# Mutating a helical minibinder against a peptidase inhibitor I36 protein

A tryptophan near the target's C terminus stood out at this site, its broad indole ring surrounded by binder side chains. The target was a peptidase inhibitor family I36 protein from Actinomycetes, possibly a single domain of it.

Target sequence: MTDCPNESGYLCFWVNANYGGAMGKVSGNNTYWGNFTGGCNSTQRWNDCASAIRNEGLNCEAVVYEAANYGGSSWVINRDTQAADLTQWGKPSGGNWNDVISSNNWWCG

Starting binder, 72 residues: NEEEEAEDEAIAEVLYPIVEGLSYNERMALSDTLIHELLANEGRKSSRFYRVGARVLRKLNRLIEEAQQQQQ

Modelled complex:
């Protein structure tokens, strides 16, 4: 995966399934993905946008949340783990993880 | 130390069959709850709760990933 290299230190995410469309990336804690540009919808923001995700963090699991400020259901994405189609990943509050991620932090063990 | 690590692993191994018996949705829900507790307790990483909890969370998330990969 050339846009999200191994051990890059980033959580990488894509507008479309199968790592397609625009890619975004983060390396720290982010209370609201709507603060990032280049995503989807008419606002071109990243909240409620990602359809694929890959964790290339160096030492930590990525933790993503359905609401801003680490709210709602969470999902711990292990290091070196990728999900090509978030519609296939069910979420405890119902539905799936496609187009819902709005914040992230990290769990470093 | 090696004694604490052995004890932590022994306790976690008692718990692994329980998490292995959970459904995908139950594992996701438990993982959701456990990560919140671990993040809230990062100031107490030397506690047995935190050390055993971290082992269980890693197991849960590996099982979740394996199940999804097998459904391809």
């Amino acid at each position: 995966m050339t846009d999200c290299p191994n051990e890059s230190g980033y959580l990488c995410f894509w507008v479309n399934a199968n790592y397609g469309g625009a890619m975004g990336k983060v390396s720290g804690n982010n209370t609201y993905w709507g603060n990032f540009t280049g995503g989807c919808n008419s606002t071109q923001r990243w909240n409620d946008c990602a359809s694929a995700i890959r964790n290339e963090g160096l030492n930590c699991e990525a933790v993503v949340y359905e609401a801003a400020n680490y709210g709602g259901s969470s999902w711990v994405i292990n290091r070196d783990t990728q999900a090509a189609d978030l519609t296939q990943w069910g979420k405890p509050s119902g539905g799936n993880w496609n187009d819902v991620i709005s914040s992230n932090n990290w769990w470093c063990g | 130390n090696e004694e604490e690590e052995a004890e932590d692993e022994a306790i976690a191994e008692v718990l692994y069959p329980i998490v292995e018996g959970l459904s995908y949705n139950e594992r996701m829900a438990l993982s959701d709850t456990l990560i919140h507790e671990l993040l809230a307790n990062e100031g107490r990483k030397s506690s047995r709760f935190y050390r055993v909890g971290a082992r269980v969370l890693r197991k849960l998330n590996r099982l979740i990933e394996e199940a999804q990969q097998q459904q391809q």

Nothing was assayed; every structure and every effect on binding was a model's prediction.

The binder's second and third helices lay against target strands carrying V63, V76 and that tryptophan, W107, and reached the loop around W89. A script chose the mutations. Each candidate was made from, and compared with, the parent sequence, meaning the best design up to that point. Mutated positions always belong to the binder.

## D32P

D32, in helix 2, hydrogen-bonded to the backbone and side chain of target S74. Proline there was predicted to be very harmful. The binder could no longer be placed reliably, probably because proline both removed those bonds and strained the helix.

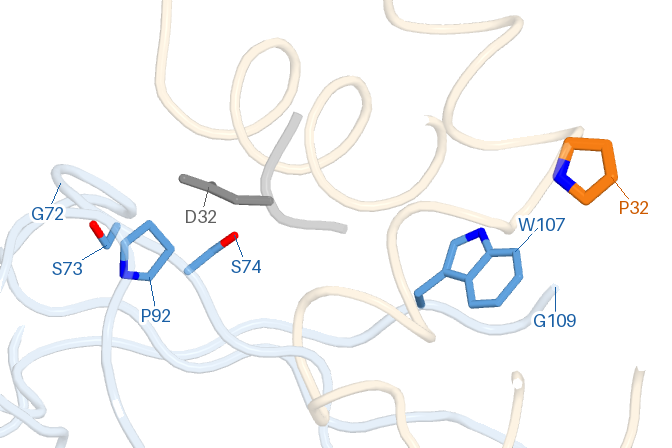
D32P laid onto the parent's pose near target S73, S74 and P92, with the old side chain gray, the new one orange and target residues blue. Only one of the repeated predictions is pictured each time, with dashes for its possible hydrogen bonds; the discussion ignores those that don't recur across predictions.

## S31F + A54E + E65Q

S31 grazed target V76, A54 rested on W107, and E65 hydrogen-bonded to N78 and T81. The set was computed to be strongly unfavorable. No dependable binding mode emerged. A carboxylate forced against the indole was a plausible cause, though it was not tested alone.

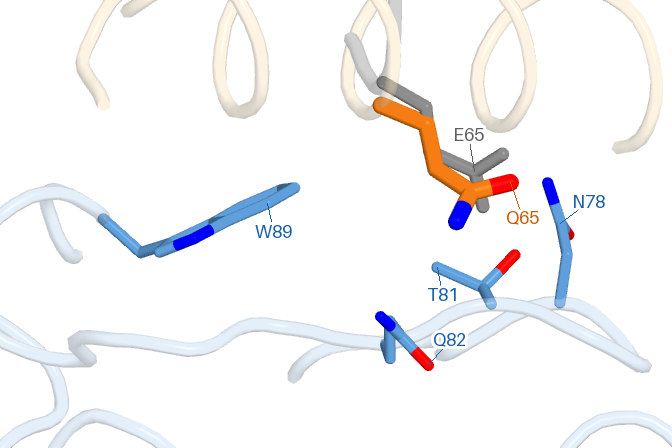
E65Q laid onto the parent's pose, with target N78, T81, Q82 and W89.

## Y24H + E42A + E65F

Y24 hydrogen-bonded to the target's G90 backbone, E42 skimmed W107 and C108, and E65 bonded to N78 and T81. Predicted affinity was much lower. H24 and A42 made no lasting contact, F65 only leaned on T81, and binder M28 lost target P92. Shedding hydrogen bonds from both helices may have been the cost.

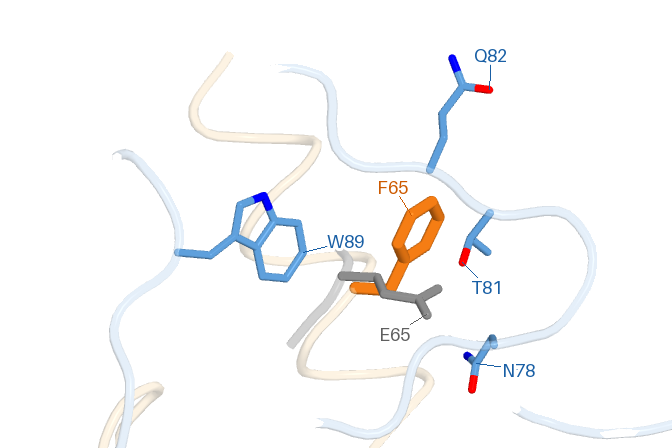
E65F beside target N78, T81, Q82 and W89.

## S31Q

S31 had only marginal contact with target V76. Glutamine was predicted to be neutral and was not kept. It lay against V76 and bonded to its backbone, while binder N61 gained a bond to target N78. These bonds perhaps only repaid the cost of displacing water.

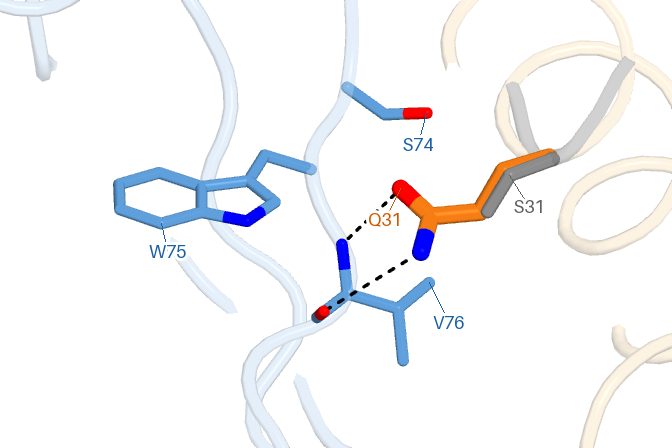
S31Q with target S74, W75 and V76.

## E65H

E65, late in helix 3, hydrogen-bonded to target N78 and T81. Histidine was predicted to be harmless, and the parent sequence stayed. H65 settled against target W89 instead, and binder D32 picked up P92. The glutamate's bonds therefore appeared replaceable.

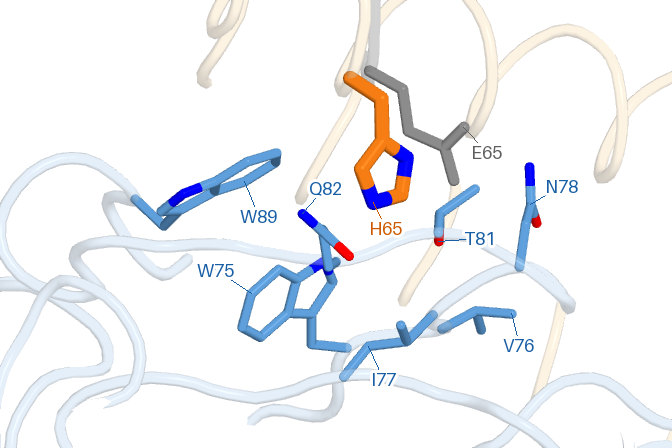
E65H among target residues including N78, T81 and W89.

## D32I

The D32 carboxylate accepted hydrogen bonds from target S74. Isoleucine was predicted to be highly deleterious. It touched S73, S74 and P92, but its side chain could not hydrogen-bond, suggesting that nonpolar contact was a poor substitute along this polar stretch.

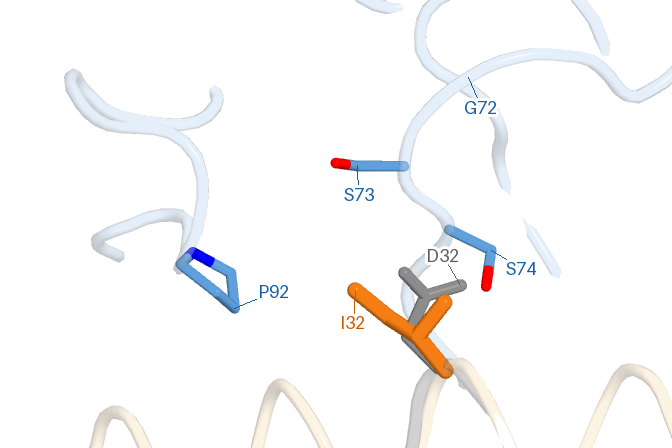
D32I with target G72, S73, S74 and P92.

## R62A

R62, in helix 3, only brushed target N78. Predicted affinity was essentially unchanged with alanine, which was not adopted. A62 remained peripheral, and binder D32 gained contact with target S73. The arginine seemed to contribute little.

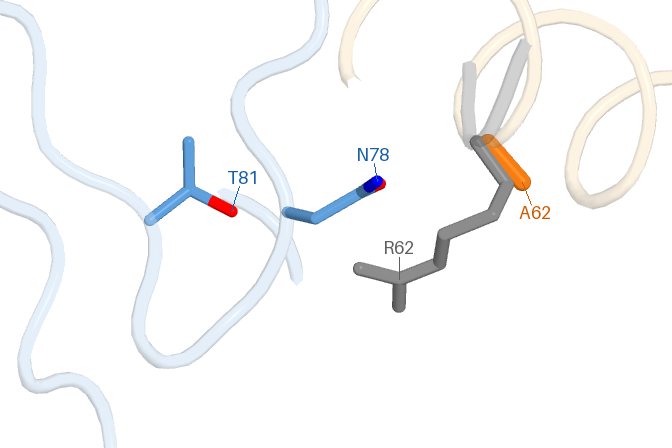
R62A near target N78 and T81.

## D32S + I35V + K45R

D32 bonded to target S74, I35 covered V63, V76 and W107, and loop residue K45 bonded to the G109 backbone. The combination was predicted to be neutral and was set aside. Each replacement preserved those contacts, although binder Y50 lost G109. Serine probably served because it, too, is short and polar.

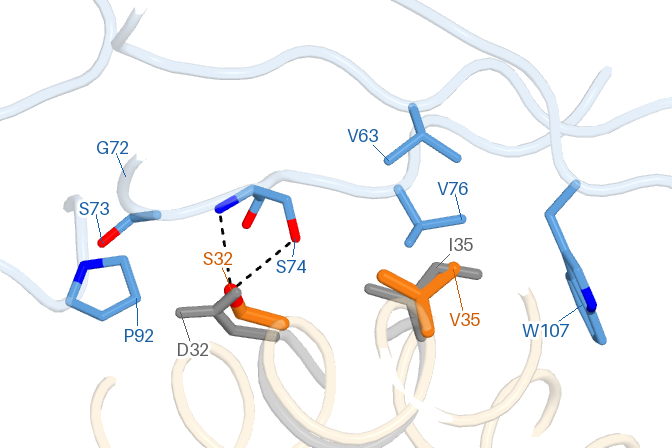
I35V and D32S with target V63, S74, V76 and W107.

## I35Q + Y50V + L57A

I35 sat on target V63, V76 and W107, Y50 bonded to W107 and G109, and L57 pressed on W107. This candidate was computed to be very unfavorable. The model found no convincing complex, likely because the mutations together dismantled much of the tryptophan's enclosure.

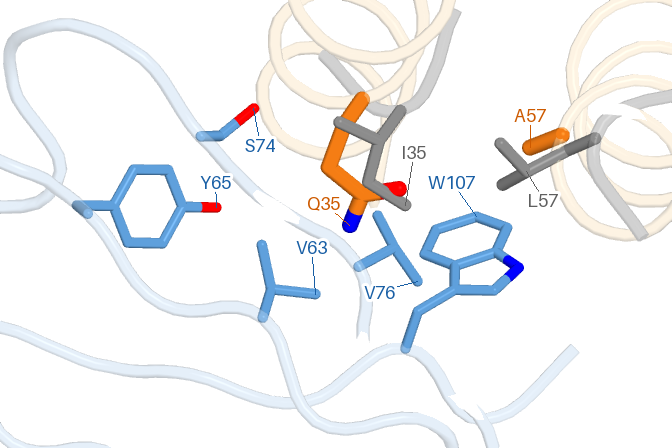
I35Q and L57A with target V63, V76 and W107.

## D32P + Y50F + R62Q

D32 bonded to target S74 and Y50 to W107 and G109, while R62 hardly reached N78. The mutations were predicted to be severely harmful. The binder's placement became uncertain. D32P alone had done the same, so little could be learned about the other two.

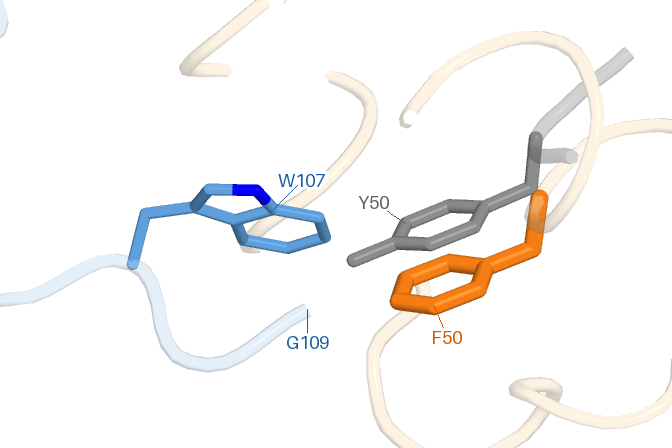
Y50F beside target W107 and G109.

## M28F + A29P + L39V

In helix 2, M28 lay on target W75 and P92, A29 grazed P92, and L39 met W107. Predicted affinity was far lower. No trustworthy arrangement was found. A proline within the helix was the likeliest culprit, though altered packing at either other position could have contributed.

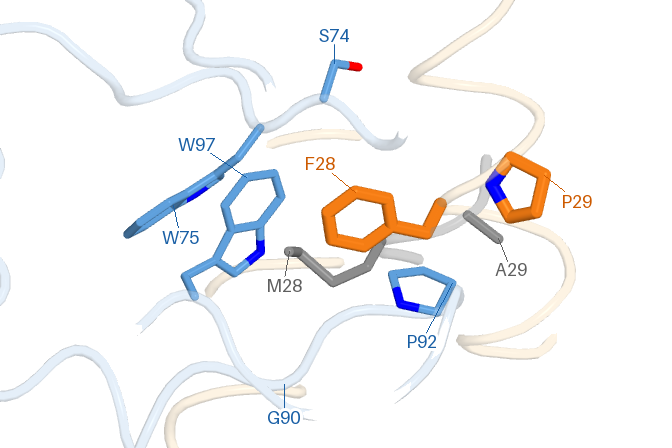
M28F and A29P with target W75, P92 and W97.

## S31K + S46K + E65H

S31 skimmed target V76, loop residue S46 had no regular partner, and E65 bonded to N78 and T81. The set was predicted to be strongly deleterious. K31 bonded to the target's S74 backbone and touched W75 and V76, K46 stayed free, and H65 met W89. These contacts did not explain the drop, but E65H alone had been neutral, which cast suspicion on the lysines.

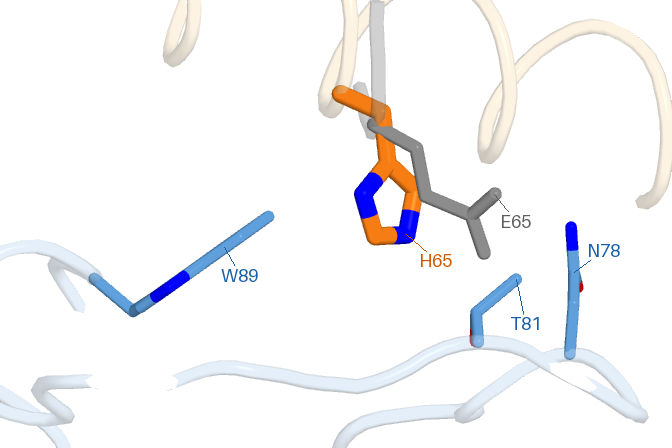
E65H with target N78, T81 and W89.

## N61L + R62L + Q68M

Along helix 3, N61 touched target V76, R62 brushed N78, and Q68 bonded to the Q88 backbone while resting on W89. The trio was predicted to be beneficial and became the parent sequence. L61 spanned V76 and N78, L62 stayed marginal, and M68 lay against Q88 and W89. Target P92 exchanged binder M28 for D32. Broader packing may have helped, but no mutation could be credited individually.

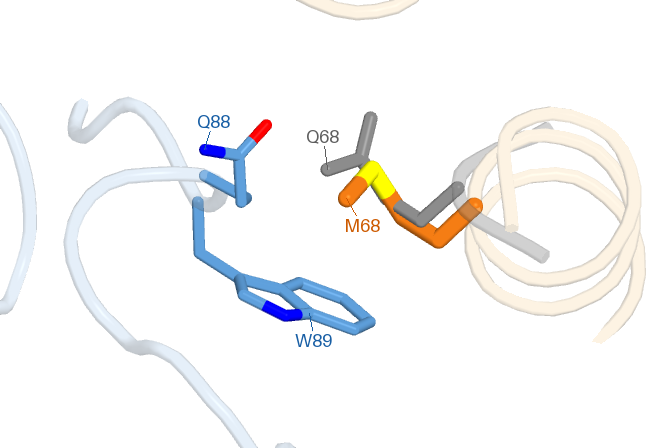
Q68M beside target Q88 and W89.

## H36K

H36, in helix 2, made only glancing contact with target Y65, Y70, G72 and S74. Predicted affinity was higher with lysine, which was carried forward. K36 hydrogen-bonded to the G72 backbone, presumably because its long, flexible chain could bring an amine to the loop's carbonyl.

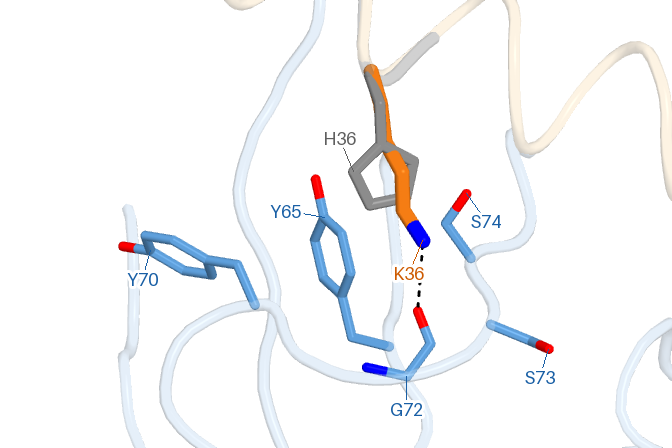
H36K with target Y65, Y70, G72, S73 and S74.

## L61Q + E65P + M68H

L61 touched target V76 and N78, E65 bonded to N78 and T81, and M68 rested on Q88 and W89. The changes were computed to be favorable, and all three entered the parent sequence.

Q61 hydrogen-bonded to target E61 and N78, H68 kept the packing and added a bond to the Q88 backbone, and binder R58 gained contact with target E61. P65 scarcely reached W89. The new polar network plausibly outweighed the glutamate's lost bonds, and proline may have been tolerable so late in the helix.

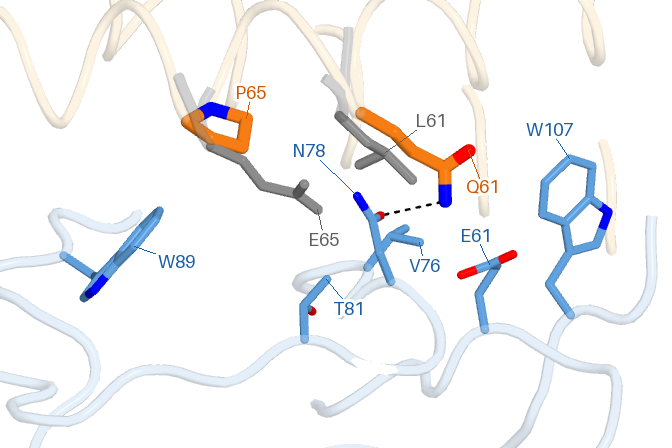
L61Q and E65P with target E61, N78, T81 and W89.

## D32E

D32 bonded to target S74 and now also touched S73 and P92. Lengthening it to glutamate was predicted to be harmful. E32 retained only S73, and binder Q61 lost its bond to target E61, although A29 gained P92. With charge unchanged, the extra methylene probably carried the carboxylate out of position.

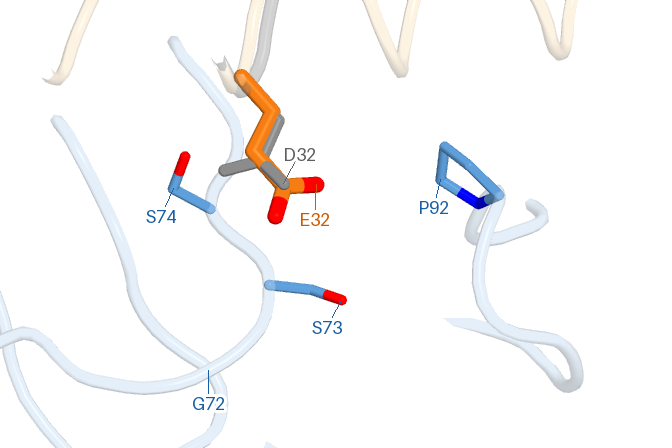
D32E with target G72, S73, S74 and P92.

## I35R + L39Y + E42M

I35 covered target V63, V76 and W107, L39 lay on W107, and E42 grazed it. The candidate was predicted to be highly deleterious. R35 stayed on the valines and bonded to target Y65 and S74, but none of the new residues held W107. Binder Q61 also lost hydrogen bonds to target E61 and N78. A charge on the hydrophobic patch and an uncovered indole were likely costs.

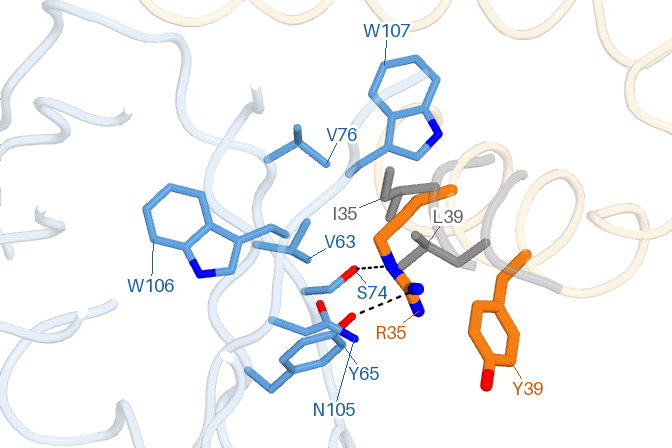
I35R and L39Y with target V63, Y65, S74, V76 and W107.

## I64V

I64, in helix 3, by now made only faint contact with target W89. Valine was computed to be unfavorable and was discarded. It touched W89 just as lightly, so the contacts offered no explanation.

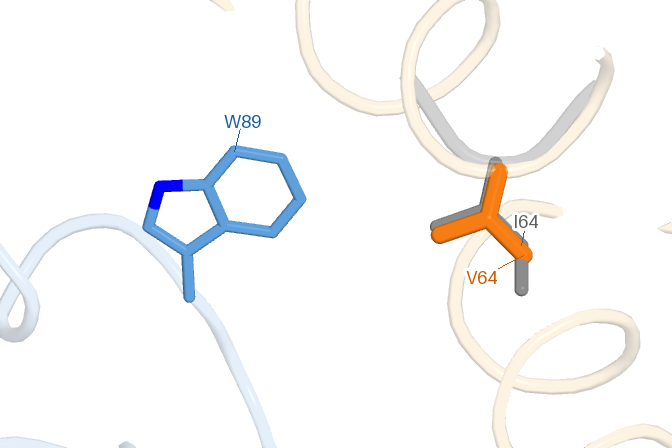
I64V beside target W89.

## The resulting design and what the target wanted

The best design carried H36K + N61Q + R62L + E65P + Q68H. Its predicted affinity was far higher than the starting binder's, and its interface was modelled with confidence.

Final sequence: NEEEEAEDEAIAEVLYPIVEGLSYNERMALSDTLIKELLANEGRKSSRFYRVGARVLRKLQLLIPEAHQQQQ

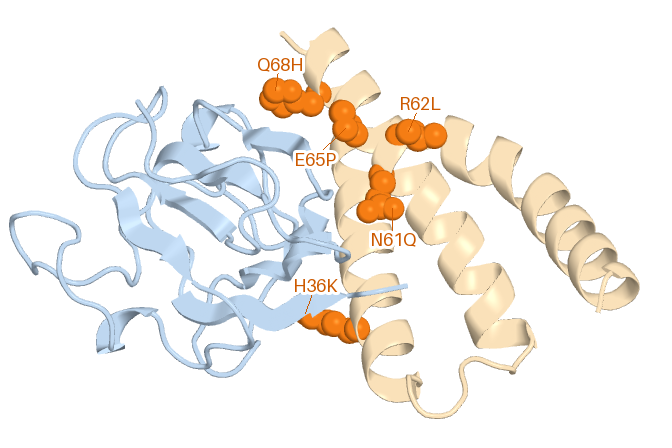
The whole final complex, with the target pale blue, the binder pale orange and side chains that differ from the start as orange spheres.

The predictions favored a nonpolar enclosure for target W107, built from binder I35, L38, L39, A54 and L57. Position 35 also covered target V63 and V76 and suited a branched aliphatic residue. Nearby, binder Y50 bonded to W107 and G109, K45 bonded to G109, and R58 lay on W107 while forming a salt bridge with target E61. Binder Y24 and M28 supplied aromatic and flexible hydrophobic packing against target W75 and the loop from W89 to W97.

Around that core, the model preferred well-placed hydrogen bonds: a short polar residue at binder position 32 for target S74, and lysine at 36 for the G72 backbone. Glutamine at 61, facing target E61 and N78, and histidine at 68, facing Q88 and W89, were favored as part of a group. Positions 62 and 65 appeared permissive.

The predictions argued against proline within helix 2, a longer or nonpolar residue at 32, and trimming I64 to valine. On evidence from combined mutations only, they also disfavored polar or charged residues in the tryptophan's enclosure.